# Side-chain replacements in a minibinder against an Imm26 family immunity protein

This site poses a problem of mixed chemistry: a binder must satisfy the backbone hydrogen bonds of an exposed strand while accommodating the charged, polar and nonpolar side chains around it. The target is an Imm26 family immunity protein from Sphingomonadaceae, possibly a single domain of it, and the binder is a 64-residue minibinder. All structures and outcomes described here are computed predictions, not measurements.

Target sequence: MEMLAMDGSSKRKRIKPCRGDLFEFAAGDGRYGYGLIVIPGDVFYAIFFRSLHALRPEAASLAADEIALVGATTDSHFYNGQWTIIARNQPLPAKVPFPNWKVHMGGEMRTVYFEITNSWPMRTDEIDLLDFQFSRSPVGYEEALEAINGLREWDDSFNKLTVAYAMRRETRPRTLLPTSVRGK

Starting binder sequence: MKILLFRYDNDDYTLDVYKDGDHYYVRLTKKDKSSRKYVIYIIKKIMDLFDRLGKDPEIDLYYE

Co-folded model of the target and the binder:
């Protein structure tokens, strides 16, 4: 197997996160955290498993773990080597949340999913509940996961990264999600 | 309280950078005629910049 045999003569390759890519990153105490790409893109939607591990676990063990964090981020830590893809094509956990967001489009407020392929007029019960679409840096997810595991204090800015936060913002039926997002 | 540090405006988007304590908040507003794909690519470029600076931003995407 020849992953980087031509590195001395080839261009640096951009890592493109794909749906089902399982990735690993260091925590501050020598253990590792794990995440999974749910919706790919330049800004991608990922989940982060709760547990830290001293040794890389089997993918099946991670699939049984609790999802602690979820949200949008970008590939800067894949590019700089801080996040490493360790497996491909992993199935999505059944409990991945798909929160709705608000956007201002064409002079009106509308409700969307992460991929803005469709939008709907915003409901009254969504107005104060939904956030505008946002992304957080990879560092933000790393620090939030460290905090969940007692390695640093919780910061209020991590509140929006939790699974519970996302679940409270699922305001539309899952049948409205694109087929490609709804999982296997 | 967020304090505006920087505003950049062009034909495709408006970029507002705020600081609130140790956190950075970025508002990126896509202008009506610009490409959504291009503006999402700008989010990636902004994240790359903040990563090089060792900073942890939240980037909010608004549509004009």
């Amino acid at each position: 197997m020849e992953m980087l045999a031509m590195d001395g003569s080839s261009k640096r390759k951009r890592i493109k996160p794909c749906r089902g890519d399982l990735f690993e990153f260091a925590a501050g105490d020598g253990r590792y955290g794990y995440g999974l790409i749910v919706i790919p893109g330049d800004v991608f939607y990922a989940i982060f498993f709760r547990s830290l591990h001293a040794l890389r676990p089997e993918a099946a063990s991670l699939a049984a773990d609790e999802i602690a964090l979820v949200g949008a981020t970008t590939d800067s830590h894949f590019y700089n080597g801080q996040w490493t893809i360790i497996a491909r094509n992993q199935p999505l956990p059944a409990k991945v949340p798909f929160p709705n967001w608000k956007v201002h489009m064409g002079g009106e407020m509308r409700t969307v999913y992460f991929e803005i392929t469709n939008s709907w007029p915003m409901r009254t019960d969504e107005i104060d509940l939904l956030d505008f679409q946002f992304s957080r840096s990879p560092v933000g997810y790393e620090e939030a996961l460290e905090a969940i595991n007692g390695l640093r204090e919780w910061d209020d800015s991590f509140n929006k990264l939790t699974v519970a936060y996302a679940m409270r913002r699922e305001t539309r039926p899952r049948t409205l999600l694109p087929t490609s997002v709804r999982g296997k | 309280m967020k304090i505006l540090l920087f505003r950049y405006d062009n034909d495709d988007y408006t970029l507002d950078v705020y600081k609130d304590g140790d956190h950075y908040y970025v508002r990126l507003t896509k202008k009506d005629k610009s490409s959504r794909k291009y503006v999402i690519y700008i989010i990636k470029k902004i994240m790359d910049l903040f990563d090089r600076l060792g900073k942890d931003p939240e980037i909010d995407l608004y549509y004009e």

In the starting model, the binder's fourth strand pairs with the target strand running through Q133, S135 and S137. The binder's helix lies against target V43, T74 and their neighbours. Each trial modifies the best design so far and is compared with it.

## Trial 1: P57V+I59V+Y63Q

Predicted affinity rises with P57V+I59V+Y63Q, and all three replacements are carried forward. They lie in the binder's pairing strand. V57 keeps proline's backbone pairing with target S137 and adds a hydrogen bond to that residue, plausibly because valine has the amide hydrogen that proline lacks. V59 pairs with target S135 as isoleucine did. Q63 retains tyrosine's contact with target V103, gives up I116 and gains a backbone hydrogen bond to H104. The gain cannot be assigned to any one replacement.

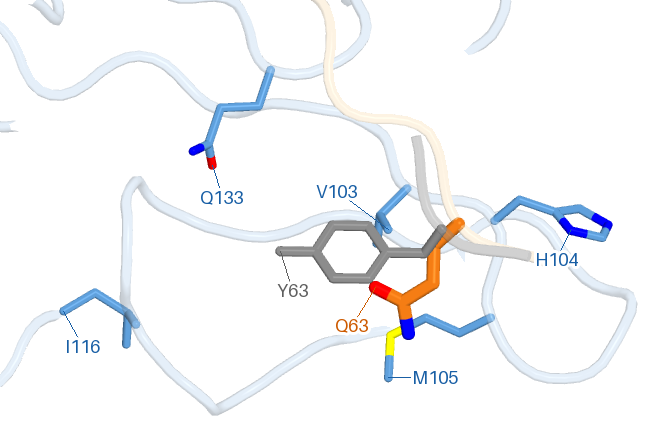
Binder Y63Q beside target V103, H104, M105, I116 and Q133, with the old side chain gray, the new one orange and target residues blue. Dashes in these pictures mark polar contacts in a single prediction; some don't hold up in repeat predictions, and the text doesn't count them.

## Trial 2: K44R+V57P+V59I

The combination K44R+V57P+V59I is predicted to be strongly deleterious. In the binder helix, K44 forms a salt bridge with target D75, whereas R44 bridges to D42 and packs against the like-charged R14. The restored P57 only grazes the target and no longer pairs with S137, while I59 keeps the backbone bond to S135. Either the loosened strand or the rearranged charges could be responsible.

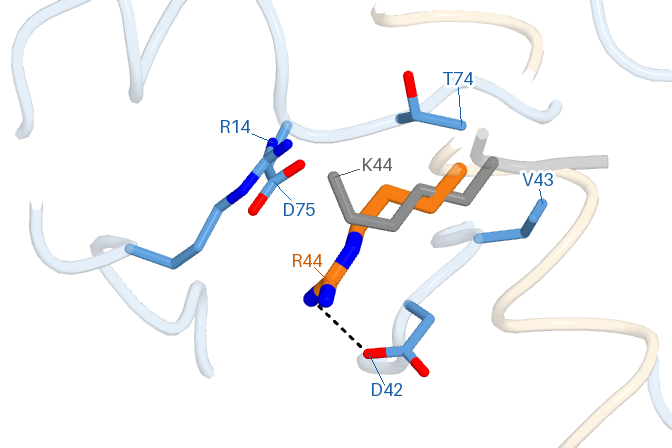
Binder K44R with target R14, D42, V43, T74 and D75.

## Trial 3: D56N

With D56N, predicted affinity falls. Binder D56, in the loop before the pairing strand, forms a salt bridge with target R136 but sits near the like-charged E143. Asparagine removes that repulsion and hydrogen bonds to R136, S137 and E143, while binder E58 takes up a salt bridge with R136. The charge at position 56 appears to be worth more than these substitutes.

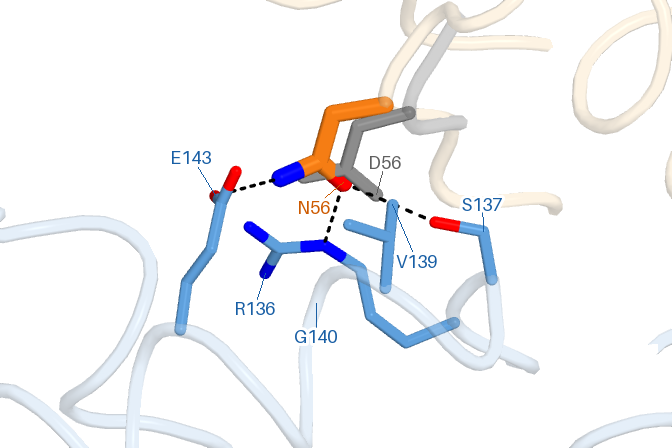
Binder D56N with target R136, S137, V139, G140 and E143.

## Trial 4: L61I

L61I is predicted to be deleterious. Both residues pair through the backbone with target Q133, so the contacts do not explain the loss. Isoleucine branches closer to the backbone and may fit less well at this strand position.

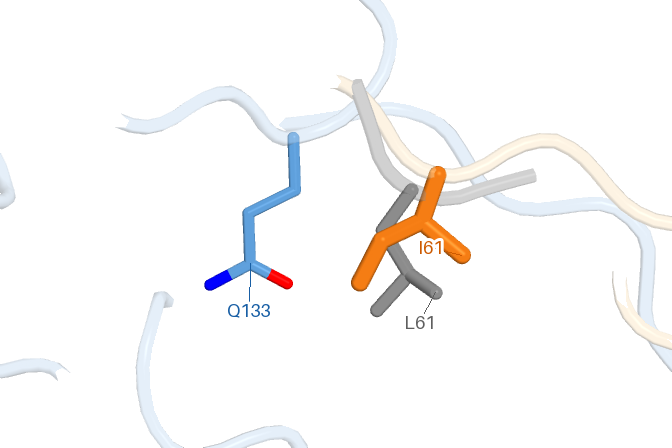
Binder L61I with target Q133.

## Trial 5: R36K

The replacement R36K lowers predicted affinity. In the best design so far, this helix arginine forms a salt bridge with target E115 and a hydrogen bond with Q133. Lysine keeps the charge but makes no stable contact, perhaps because it is shorter and lacks arginine's broad hydrogen-bonding group.

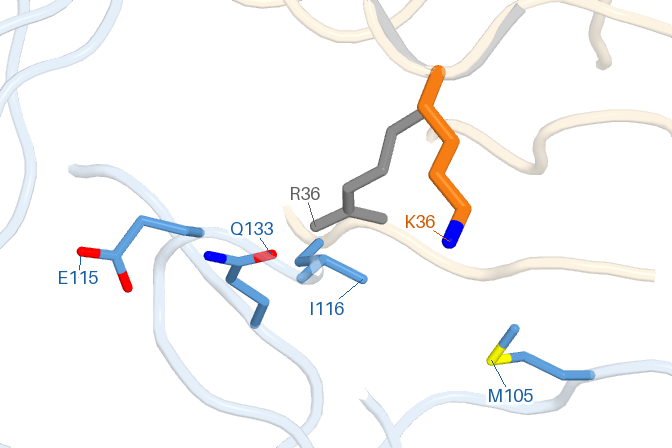
Binder R36K with target M105, E115, I116 and Q133.

## Trial 6: V57A

Predicted affinity also falls with V57A. Alanine preserves valine's hydrogen bonds to target S137, leaving no change in contacts to account for the result. Valine's greater preference for strand conformations is a possible reason.

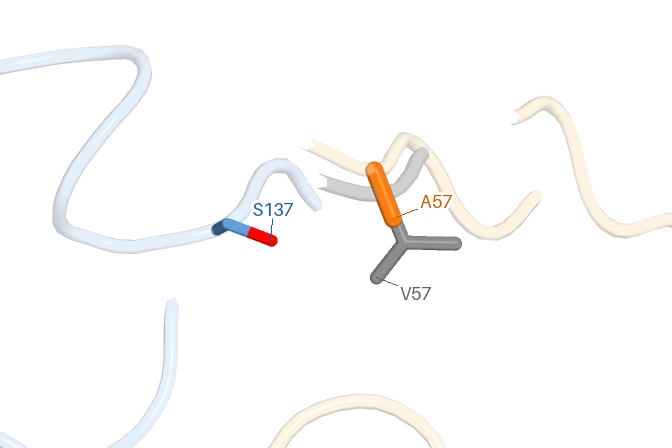
Binder V57A with target S137.

## Trial 7: D51P+R52K+D56N

D51P+R52K+D56N brings a large fall in predicted affinity, and the binder can no longer be placed reliably on the target. Beforehand, binder D51 packs against target S76 and hydrogen bonds to H77, R52 has no stable contact, and D56 bridges to R136. Proline removes the carboxylate at 51 and may distort the helix. D56N is already unfavorable alone, and the shares of the other two cannot be separated.

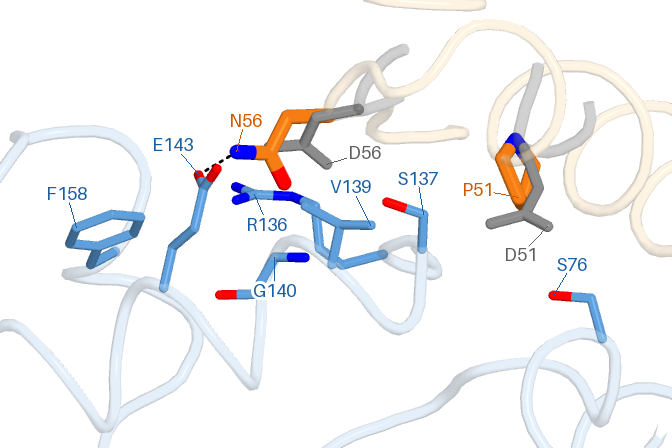
Binder D56N and D51P with target S76, R136, S137, V139, G140, E143 and F158.

## Trial 8: V59L

V59L is predicted to be deleterious. The binder's backbone bond to target S135 persists, so the contacts offer no explanation. Leucine is larger and less inclined to form strands than valine, and either property could matter in the middle of the paired segment.

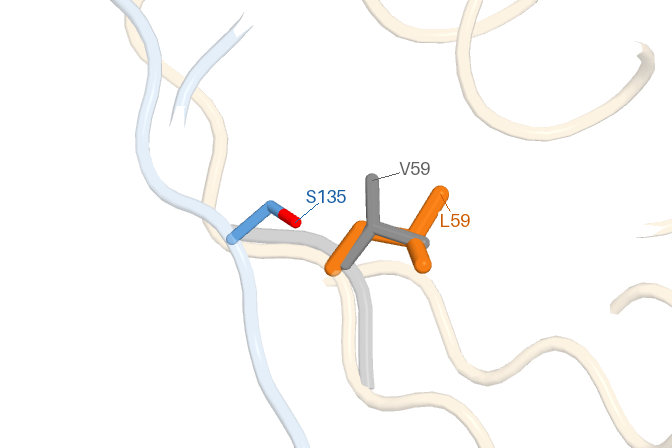
Binder V59L with target S135.

## Trial 9: R36L

Predicted affinity is essentially unchanged by R36L, which is not retained. Leucine gives up arginine's polar bonds to target E115 and Q133 and packs against I116. The even exchange suggests that nonpolar contact can stand in for charge at this helix position.

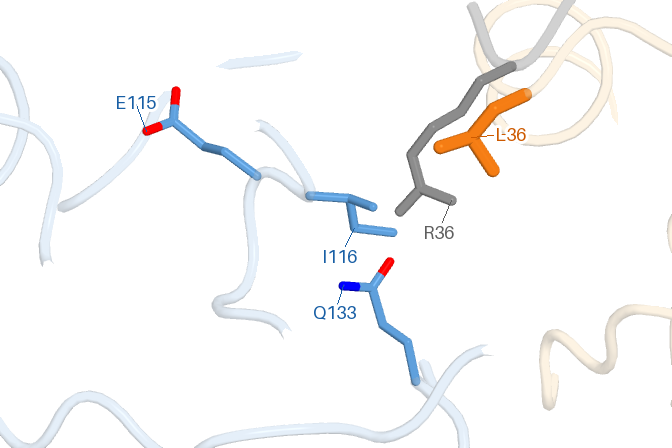
Binder R36L with target E115, I116 and Q133.

## Trial 10: E58W

With E58W, predicted affinity falls sharply. Binder E58, in the pairing strand, packs against target F134 and forms a salt bridge with K160. Tryptophan touches F134, R136, K160 and L161 but cannot form the bridge. Broader contact apparently fails to compensate for losing a negative charge near these basic residues, and the ring may also be too bulky.

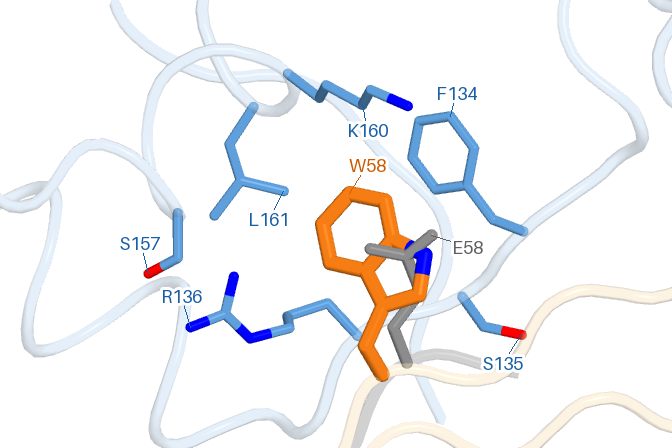
Binder E58W with target F134, S135, R136, S157, K160 and L161.

## Trial 11: H23L

H23L is predicted to be beneficial and joins the best design so far. Histidine, in the binder's third strand, hydrogen bonds to target D155 and packs against it. Leucine instead rests on R136. Arginine's side chain has a nonpolar stem, and covering it may be worth more than a hydrogen bond that competes with water.

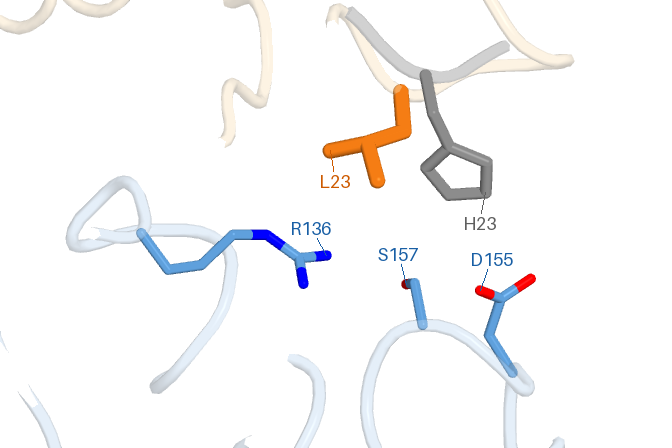
Binder H23L with target R136, D155 and S157.

## Trial 12: I40K+V57P+Q63Y

I40K+V57P+Q63Y is predicted to be strongly deleterious, and no dependable bound arrangement emerges. Lysine puts a charge where binder I40 packs against target V43. Proline removes an amide hydrogen from the pairing with S137, and tyrosine displaces the glutamine that contacts H104. V57P has now appeared in two large losses, but never alone, so its role remains uncertain.

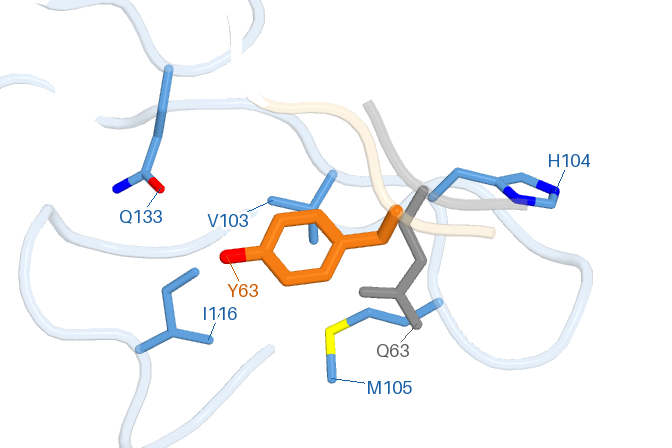
Binder Q63Y with target V103, H104, M105, I116 and Q133.

## Trial 13: R36F

Predicted affinity rises substantially with R36F, which is carried forward. In the design containing L23, binder R36 packs against target I116 and hydrogen bonds to Q133. Phenylalanine loses that bond but contacts V103, M105 and I116, and binder Q63 gains contact with target F132. The ring seems to cover a hydrophobic patch that leucine only partly reaches and lysine does not engage.

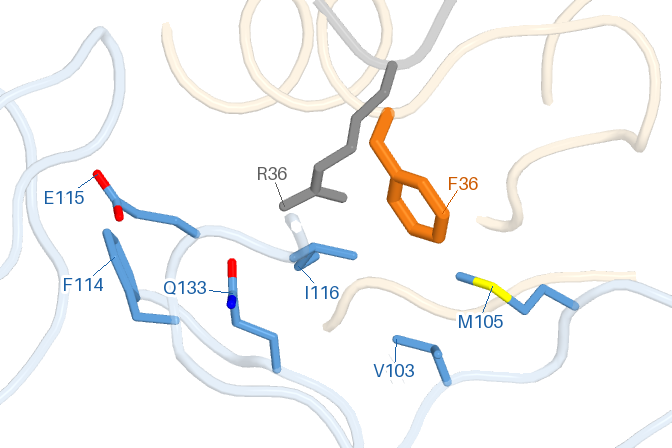
Binder R36F with target V103, M105, F114, E115, I116 and Q133.

## Trial 14: I40V

I40V is predicted to be neutral, and isoleucine stays. Both side chains pack from the binder helix against target V43, suggesting that isoleucine's extra carbon adds little.

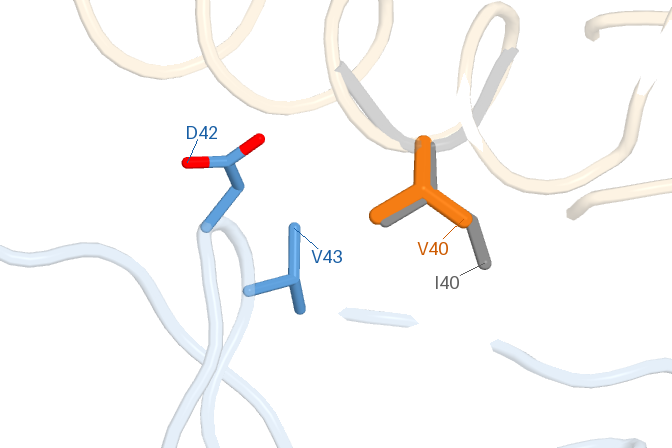
Binder I40V with target D42 and V43.

## Trial 15: F36I+M47H+D48R

Together, the helix replacements F36I+M47H+D48R lower predicted affinity. I36 has no stable contact with the patch that phenylalanine covers. H47 keeps methionine's packing against target T74, S135 and R136 and adds a hydrogen bond to S135. R48 loses aspartate's hydrogen bond to T74, but turns repulsion from D75 into a salt bridge and touches Y79. Loss of the ring plausibly outweighs these polar gains, although no replacement is isolated here.

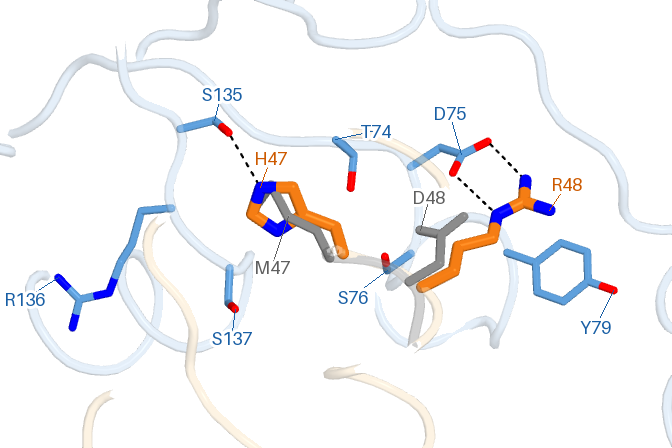
Binder M47H and D48R with target T74, D75, S76, Y79, S135, R136 and S137.

## Trial 16: K55V+V59F+L61F

Predicted affinity falls with K55V+V59F+L61F. Binder loop position 55 has only marginal contact with target S137, as either lysine or valine. F59 and F61 keep the backbone bonds to S135 and Q133, but binder I40 and I43 lose their packing against target V43. The added rings may shift the helix, though the individual effects are unresolved.

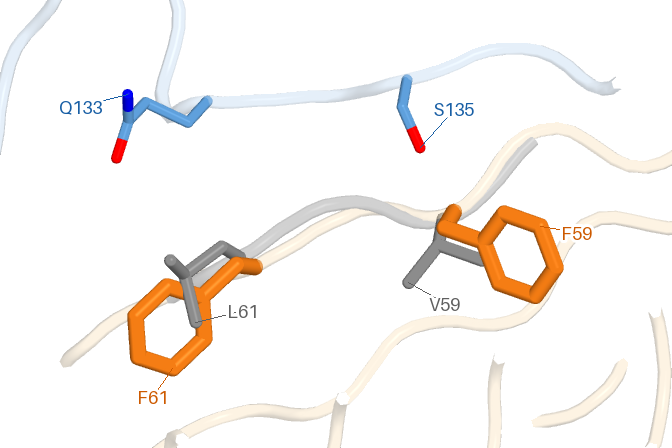
Binder V59F and L61F with target Q133 and S135.

## The final design

The best design overall comes from trial 13 and carries H23L+R36F+P57V+I59V+Y63Q. Its predicted affinity is far higher than that of the starting design, and its interface is modelled with confidence.

Final binder sequence: MKILLFRYDNDDYTLDVYKDGDLYYVRLTKKDKSSFKYVIYIIKKIMDLFDRLGKDVEVDLYQE

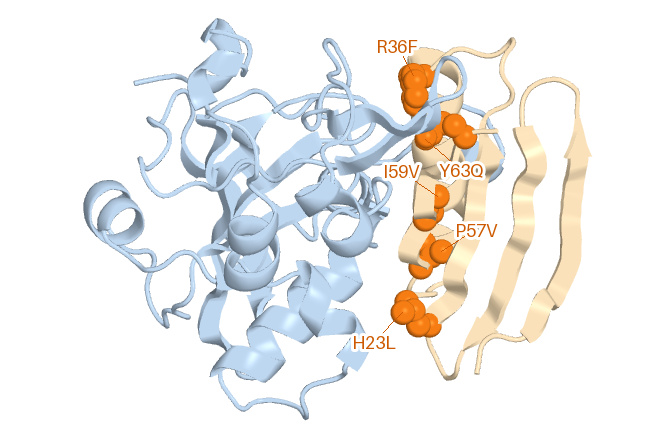
The final complex, with the target pale blue, the binder pale orange and side chains that differ from the start shown as orange spheres.

## What the predictions favor at this site

The predictions favor a binder strand that pairs with target Q133, S135 and S137. Valine is preferred to alanine at binder position 57 and to leucine at 59, and leucine is preferred to isoleucine at 61, even though the backbone bonds are the same. Q63 contacts target H104, but its contribution is never isolated.

Nonpolar side chains are favored beside this strand. The clearest case is phenylalanine at binder position 36, against target V103, M105 and I116. Leucine at 23 suits target R136, and either isoleucine or valine at 40 suits V43. Acidic residues are favored at binder positions 56 and 58, facing target R136 and K160. Binder K44, M47 and D51 hold contacts around target T74 to H77, though they are changed only in combinations.

The changes to avoid are removal of the acids at 56 and 58 and lysine at 36. On the weaker evidence of combined replacements, the predictions also discourage proline at 51 or 57, lysine at 40, loss of the ring at 36, and aromatic bulk at 59 and 61.